Biochemist: The target is RNA 2',3'-cyclic phosphodiesterase from Micromonosporaceae.

Target sequence: MRLFVAIYPPDDVRKDLWQRLGPGRQGLTAIEKWHVTLAFLGEVSEECRPALEEALARVTVPRGRELRLRGGGDFGGRVIWAGVEGELGDLNEAVRAAARGVGVSPDGRPYTPHLTVSYASDDAVRQALDGYAGPSWTLGEIALVRVEPDGAYTTLRTW

Starting minibinder: SEREKLKKKLEKKYKKKMKKVRKIEKKFIPILKELRKQYKEAVKNGDTEKAIETLQKIIAESKKYLNAIEAELEEVEEYMQFLSQ

Predicted complex (target, then binder):
Amino acid sequence: MRLFVAIYPPDDVRKDLWQRLGPGRQGLTAIEKWHVTLAFLGEVSEECRPALEEALARVTVPRGRELRLRGGGDFGGRVIWAGVEGELGDLNEAVRAAARGVGVSPDGRPYTPHLTVSYASDDAVRQALDGYAGPSWTLGEIALVRVEPDGAYTTLRTW
Amino acid sequence: SEREKLKKKLEKKYKKKMKKVRKIEKKFIPILKELRKQYKEAVKNGDTEKAIETLQKIIAESKKYLNAIEAELEEVEEYMQFLSQ
């Protein structure tokens, strides 16, 4: 099963960004799927899942840390994203270390905290992110998420 | 160098993912183009019932398309930035 670990900003935070980008704009990813990835874990066996969940339960989540969506960018002109203000590097590394401890090896890609809003080039969306500063929220839960065969996301567990 | 070995490995993975993305695009883009054509025709003809039905199909197919694209690109998003440097 394909798994990742993520933070889901609260509804009011995601709604603020949605209104900034233009409600009803075509080609945006679904607001209910908007998230900030902490680690993509790749293919994980069912047999490994209980150990992975136990390891993630031991990650110290810095609850109460202030976060906000701020600005934006793109990867390769194709993936357009909102940036994240607030420290997530320590949590990213802690989640990756927990996964490695149970034999799940996240790739070695550099970590850029972001919330993807489009998988298609769109100058208007990219420009709308310039100067964006959303409402702050406090870090709460992390989620273990399964990518379904049809591409839907199912939250398996939160901590 | 270890950076060059990592870059080569990621390029291979990225190329494999993009083959899947192009296959998904080839499946869905013609379907969406045909549905949009049918929608335009229904609106031109004043066929409100057909226009609504066709718009609902466009929404459903678009959701399937975006989910499939997202499933492939979520894994490799940051590779695009790394590989472009």

Structural biologist: All structures and binding outcomes here are computed predictions, and none is a measurement.

Biochemist: What does changing lysine 17 to methionine, in the binder's first helix, do?

Structural biologist: It ranks worse. Lys17 sits near the target's Arg2, so removing a positive charge might be expected to relieve repulsion. Yet the Met17 variant cannot be placed reliably on the target, and the contacts don't explain why. The starting sequence remains the working design.

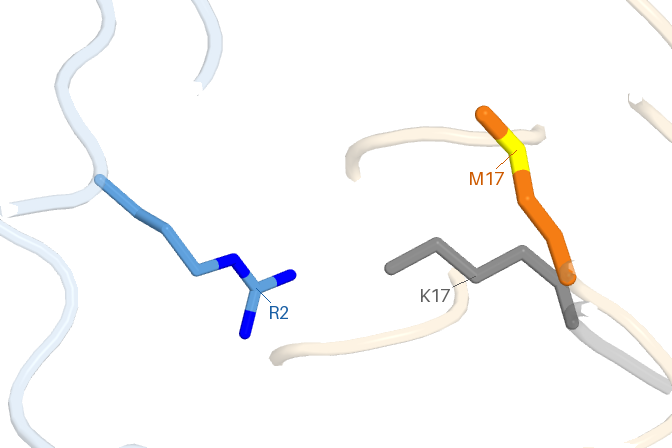
Lysine 17 to methionine near the target's Arg2, with the old side chain gray, the new one orange and target residues blue. These views use one predicted model apiece and draw its polar contacts as dashes; the text follows the consensus of the predictions, so the two can differ.

Biochemist: What about lysine 17 to glutamate, together with glutamate 75 to leucine in the second helix?

Structural biologist: That is a predicted loss. Glu17 could in principle attract the target's Arg2, and Leu75 could offer a nonpolar surface to its Phe40, where Glu75 rests. But no dependable arrangement of the complex emerges, so neither idea can be checked, nor either change blamed alone. Both are dropped.

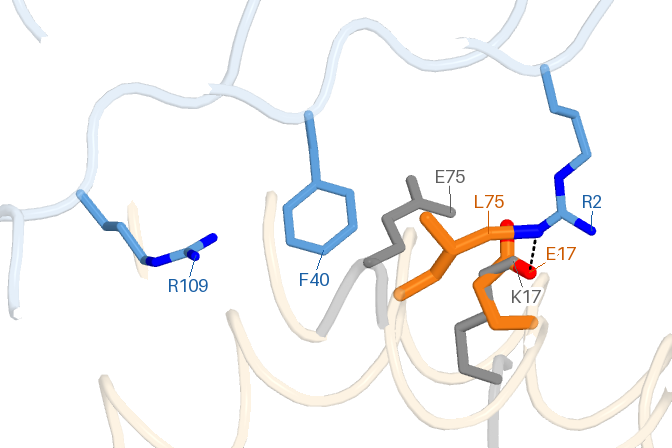
Glutamate 75 to leucine and lysine 17 to glutamate, with the target's Arg2, Phe40 and Arg109.

Biochemist: And leucine 66 to glutamine, in the second helix?

Structural biologist: Predicted affinity is higher. Leu66 only grazes the target's Leu28, whereas Gln66 hydrogen-bonds to the backbone of its Gly27. An amide probably suits this stretch because it can pair with backbone groups that leucine cannot. The binder's Glu70 also gains a hydrogen bond to the target's Tyr153, though some packing against target residues Thr29 and Val79 goes. Gln66 joins the working design.

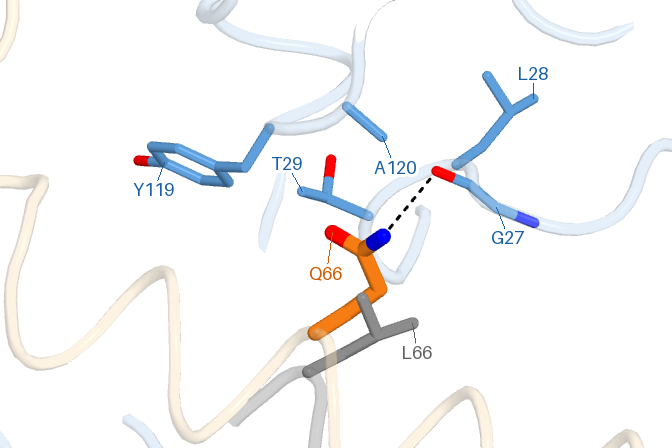
Leucine 66 to glutamine, with the target's Gly27, Leu28, Thr29 and Tyr119.

Biochemist: How does arginine 36 to leucine fare alongside glutamine 81 to phenylalanine?

Structural biologist: The pair ranks worse and is set aside. Position 36, in the first helix, makes no lasting target contact either way. In the second helix, Gln81 lies against the target's Phe75 and hydrogen-bonds to its Thr112. Phe81 touches both, plus the target's Trp81, but cannot form that bond. The polar contact may matter more than extra packing, although the change at 36 could also contribute.

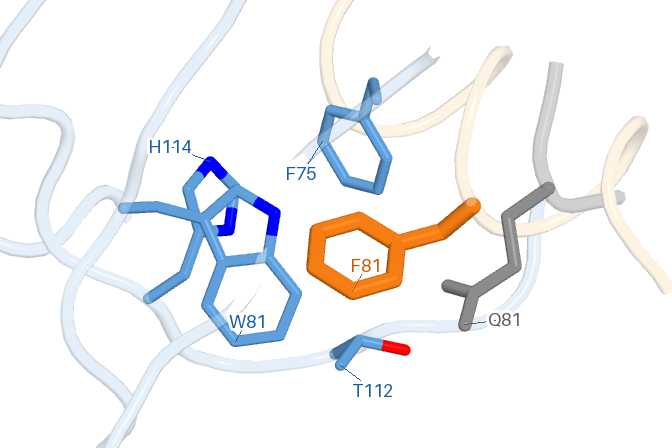
Glutamine 81 to phenylalanine among the target's Phe75, Trp81, Thr112 and His114.

Biochemist: Near the start of the first helix, what comes of leucine 6 to tyrosine?

Structural biologist: A predicted loss. Leu6 rests on the target's Gly108, while Tyr6 only brushes its Arg109. The binder shifts, and although it gains some contacts, its Glu25 loses a salt bridge to the target's Arg78 and its Glu70 loses the bond to the target's Tyr153. The larger ring may not fit where leucine does, and Leu6 stays.

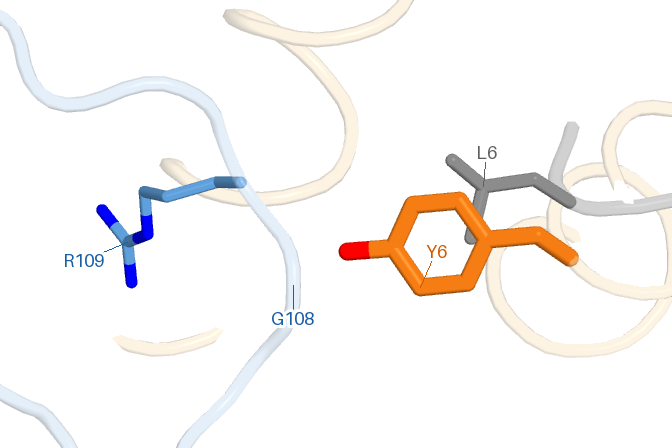
Leucine 6 to tyrosine by the target's Gly108 and Arg109, with the old binder overlaid on the new pose.

Biochemist: Suppose the changes are glutamate 2 to lysine and leucine 6 to glutamate?

Structural biologist: Predicted affinity is lower, so neither is kept. Position 2 has no stable contact before or after, and Glu6 gives up leucine's packing on the target's Gly108. The binder's Tyr79 and Phe82 also lose their hold on the target loop containing Asp107, Arg109 and Pro110. Both variants at position 6 suggest that leucine helps seat the binder here, though this one doesn't isolate it.

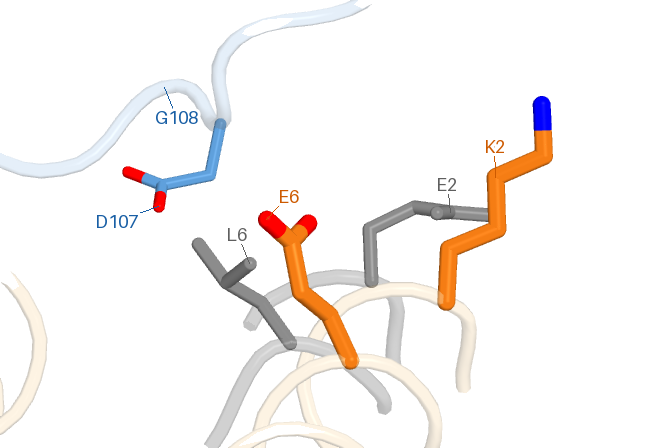
Leucine 6 to glutamate and glutamate 2 to lysine, with the target's Asp107 and Gly108.

Biochemist: What does methionine 80 to phenylalanine do, late in the second helix?

Structural biologist: It ranks better. In the working design Met80 has no persistent partner, but Phe80 settles against the target's Phe75, Arg78 and Val79. A flat, rigid ring plausibly covers this patch better than a flexible chain. The binder shifts, losing salt bridges to the target's Arg78 and Lys33, while its Gln66 and Glu70 gain hydrogen bonds to the target backbone at Leu28 and Ala30, respectively. Phe80 is carried forward.

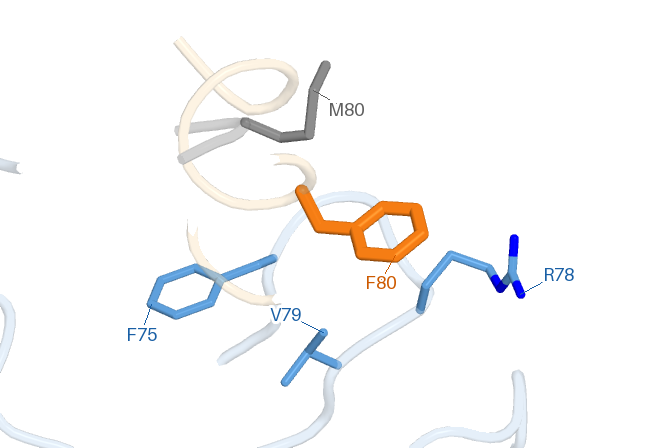
Methionine 80 to phenylalanine beside the target's Phe75, Arg78 and Val79.

Biochemist: And glutamate 25 to glutamine with glutamate 78 to aspartate, one in each helix?

Structural biologist: Together they give a predicted gain, and both enter the working design. Position 25 now has no regular target contact as either residue. Asp78, like Glu78, leans on the target's Arg109 and sits near its negatively charged Asp107. A shorter acid might fit that loop more comfortably, but the contacts are unchanged and neither change can take the credit alone.

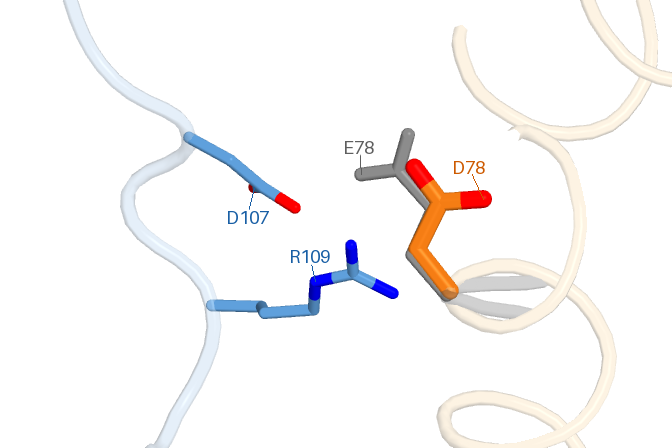
Glutamate 78 to aspartate beside the target's Asp107 and Arg109.

Biochemist: Next door, what happens with glutamate 77 to proline?

Structural biologist: It ranks far worse. Glu77 hydrogen-bonds to the target's His114, Thr116 and Tyr119, and packs against its Val79 and Tyr119. With Pro77 there is no trustworthy placement of the binder. Proline cannot supply those bonds and tends to disrupt a helix, so both effects may contribute. Glu77 stays.

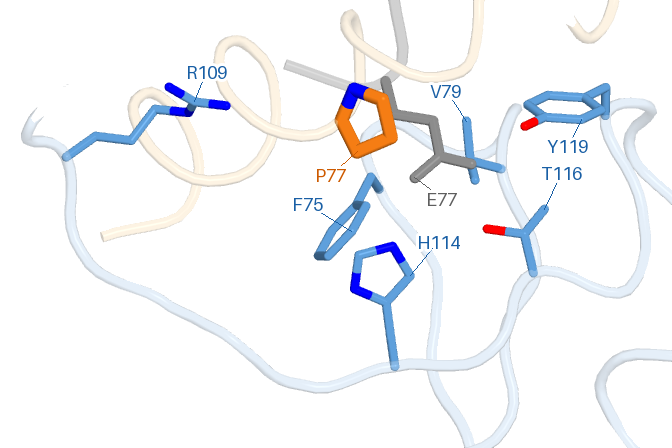
Glutamate 77 to proline, with the target's Val79, His114, Thr116 and Tyr119.

Biochemist: How about aspartate 78 to glutamine?

Structural biologist: Predicted affinity is lower. Gln78 removes the like-charge pairing with the target's Asp107, keeps the packing on its Arg109 and adds a hydrogen bond to that arginine, all of which looks favorable. The binder's Glu75 does stop packing against the target's Arg2, but the contacts offer no clear explanation. The working design keeps Asp78.

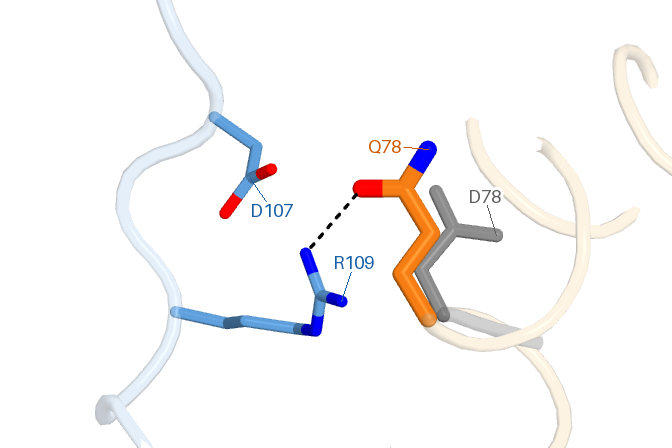
Aspartate 78 to glutamine, with the target's Asp107 and Arg109.

Biochemist: At the tip of the second helix, what about serine 84 to threonine?

Structural biologist: The ranking is about the same. Ser84 hydrogen-bonds to the backbone of the target's Gly76, while Thr84 only skims that residue and the neighboring Asp74 and Phe75. The bond therefore seems to contribute little, perhaps because helix ends are often mobile. Ser84 is retained.

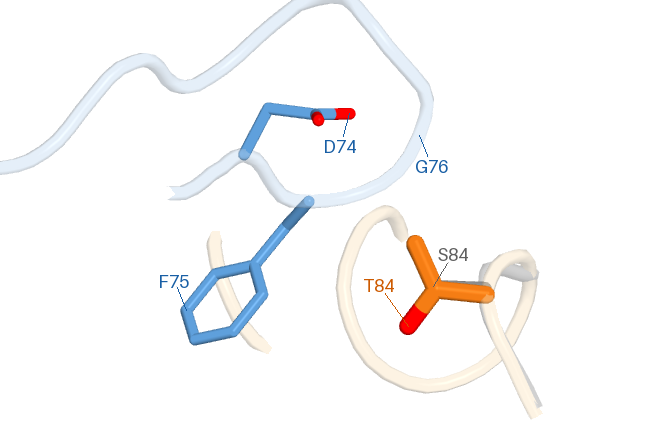
Serine 84 to threonine near the target's Asp74, Phe75 and Gly76.

Biochemist: What follows from leucine 73 to tyrosine plus glutamate 77 to asparagine?

Structural biologist: A large predicted loss. Leu73 and Glu77, a helical turn apart, both press against the target's Tyr119, and the variant has no reliably modelled position. Asparagine is shorter than glutamate and uncharged, so it probably cannot reproduce the hydrogen bonds, while Tyr73 may crowd the site. Their effects can't be separated, and both are discarded.

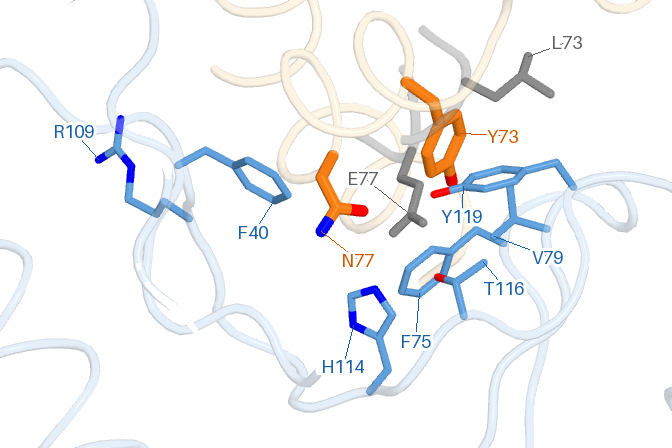
Glutamate 77 to asparagine and leucine 73 to tyrosine, with target residues including His114, Thr116 and Tyr119.

Biochemist: And alanine 68 to methionine, earlier in that helix?

Structural biologist: Predicted affinity is essentially unchanged. Ala68 makes a backbone-to-backbone hydrogen bond with the target's Asp150, whereas Met68 packs against that residue. Other contacts trade off too: the binder's Lys64 gains packing on the same aspartate, while its Ala71 comes off the target's Gly151. The exchanges appear to cancel, and Ala68 stays.

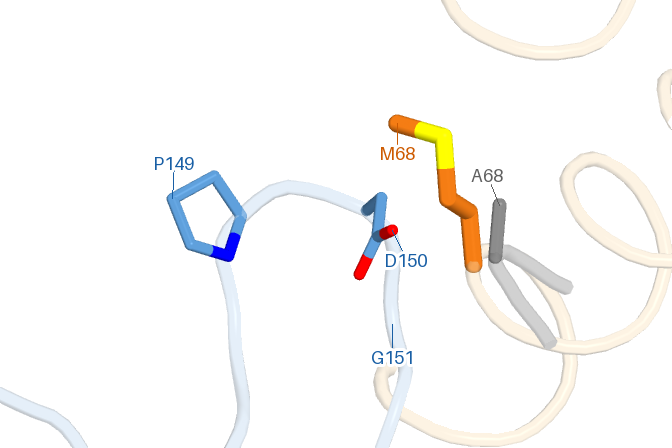
Alanine 68 to methionine by the target's Pro149, Asp150 and Gly151.

Biochemist: How does glutamate 77 to aspartate compare with the working design?

Structural biologist: Predicted affinity is far lower. Asp77 keeps the charge and the hydrogen bond to the target's His114, but loses the bonds to its Thr116 and Tyr119 and the packing on its Val79 and Tyr119. Aspartate is just one methylene shorter, which suggests that this site needs glutamate's reach and that charge alone is insufficient. That fits the proline and asparagine variants too. Glu77 remains.

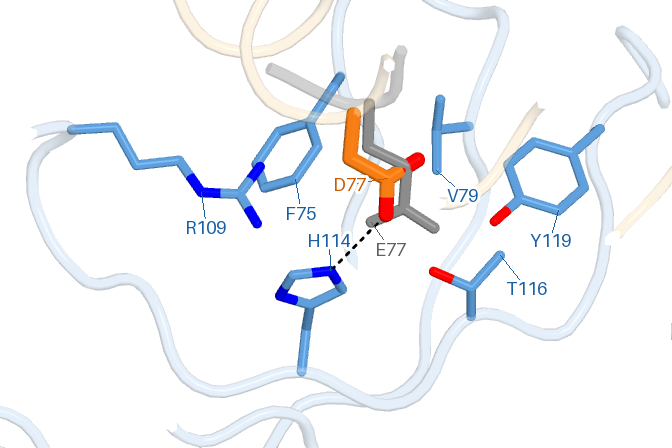
Glutamate 77 to aspartate among the target's Val79, His114, Thr116 and Tyr119.

Biochemist: What about phenylalanine 80 to histidine?

Structural biologist: The two rank about level. His80 covers the same target residues, Phe75, Arg78 and Val79, while the binder's Ser84 swaps its bond to the target's Gly76 for packing on Phe75. Given methionine's lower rank, a flat ring seems to matter more here than being strongly nonpolar. Phe80 keeps its place.

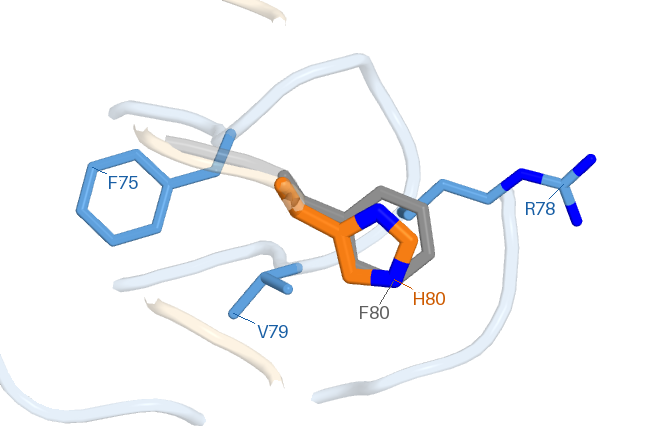
Phenylalanine 80 to histidine beside the target's Phe75, Arg78 and Val79.

Biochemist: Also in the second helix, what does glutamate 72 to aspartate do?

Structural biologist: That variant ranks worse and is not kept. Glu72 forms a salt bridge with the target's Arg2, whereas the shorter Asp72 has no consistent target contact. The binder's Glu75 also loses its packing on that arginine. Either loss might contribute, as might aspartate's weaker tendency to form a helix.

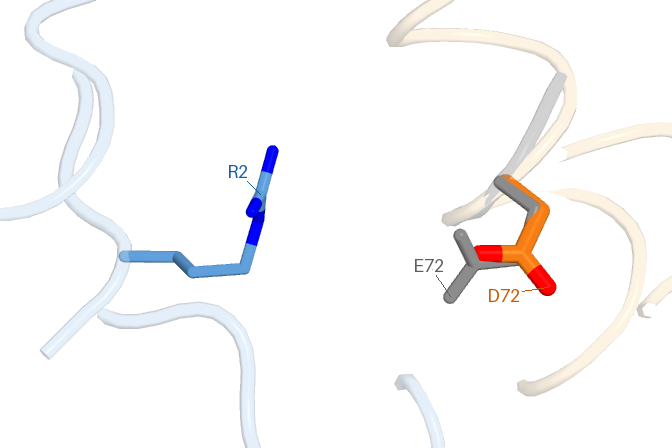
Glutamate 72 to aspartate near the target's Arg2.

Biochemist: And glutamate 72 to glutamine?

Structural biologist: There is no appreciable predicted gain or loss, so Glu72 stays. Gln72 also gives up the salt bridge, and the binder's Lys20 no longer sits near the like charge of the target's Arg2, which may compensate. Losing the bridge thus cannot by itself explain the aspartate result. Side-chain length or helix preference, similar in glutamate and glutamine, may matter more.

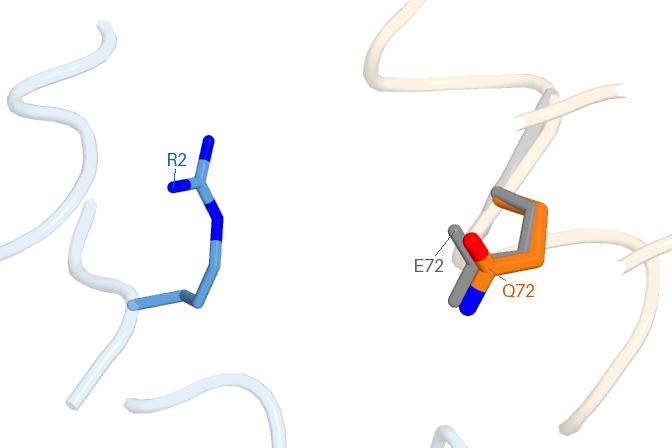
Glutamate 72 to glutamine near the target's Arg2.

Biochemist: Which design ranks best overall?

Structural biologist: The one combining leucine 66 to glutamine, methionine 80 to phenylalanine, glutamate 25 to glutamine and glutamate 78 to aspartate. It ranks far better than the start, and its interface is predicted with confidence.

Its sequence: SEREKLKKKLEKKYKKKMKKVRKIQKKFIPILKELRKQYKEAVKNGDTEKAIETLQKIIAESKKYQNAIEAELEEVEDYFQFLSQ

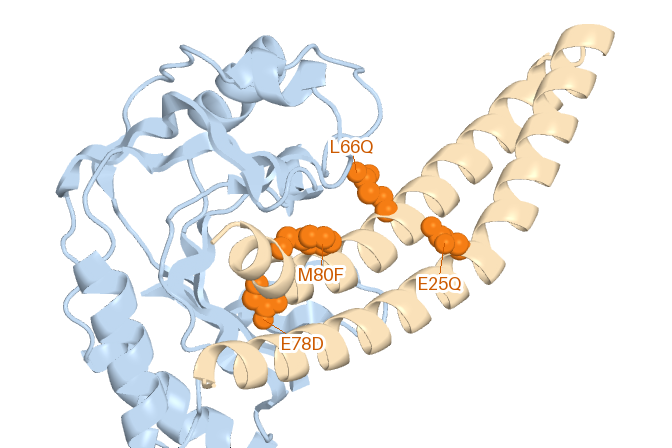
The whole final complex, with the target pale blue, the binder pale orange and side chains that differ from the start as orange spheres.

Biochemist: So what does this target want from a binder?

Structural biologist: The predictions favor an interface carried by the binder's second helix. The clearest preference is for glutamate at 77, long enough to reach the target's His114, Thr116 and Tyr119. Nearby, the binder's Glu74 bonds to the target's His35, Thr37 and Tyr153, and its Glu70 and Leu73 lie against the target's Tyr119, though no variant isolates their contributions.

Around that center, the predictions favor a ring at binder position 80, either phenylalanine or histidine, and a glutamine at 66 that can bond to target backbone. Aspartate at 78 ranks above glutamine, and paired changes give more tentative support to Gln25 and Gln81. Position 72 accepts glutamate or glutamine, while 68 tolerates methionine and 84 threonine.

Above all, the predictions argue against shortening Glu77 or replacing it with proline. They also disfavor aspartate at 72 and the replacements tried for the binder's Leu6 and Lys17. Removing an apparent charge repulsion, as at 17 or 78, is no guarantee of higher predicted affinity.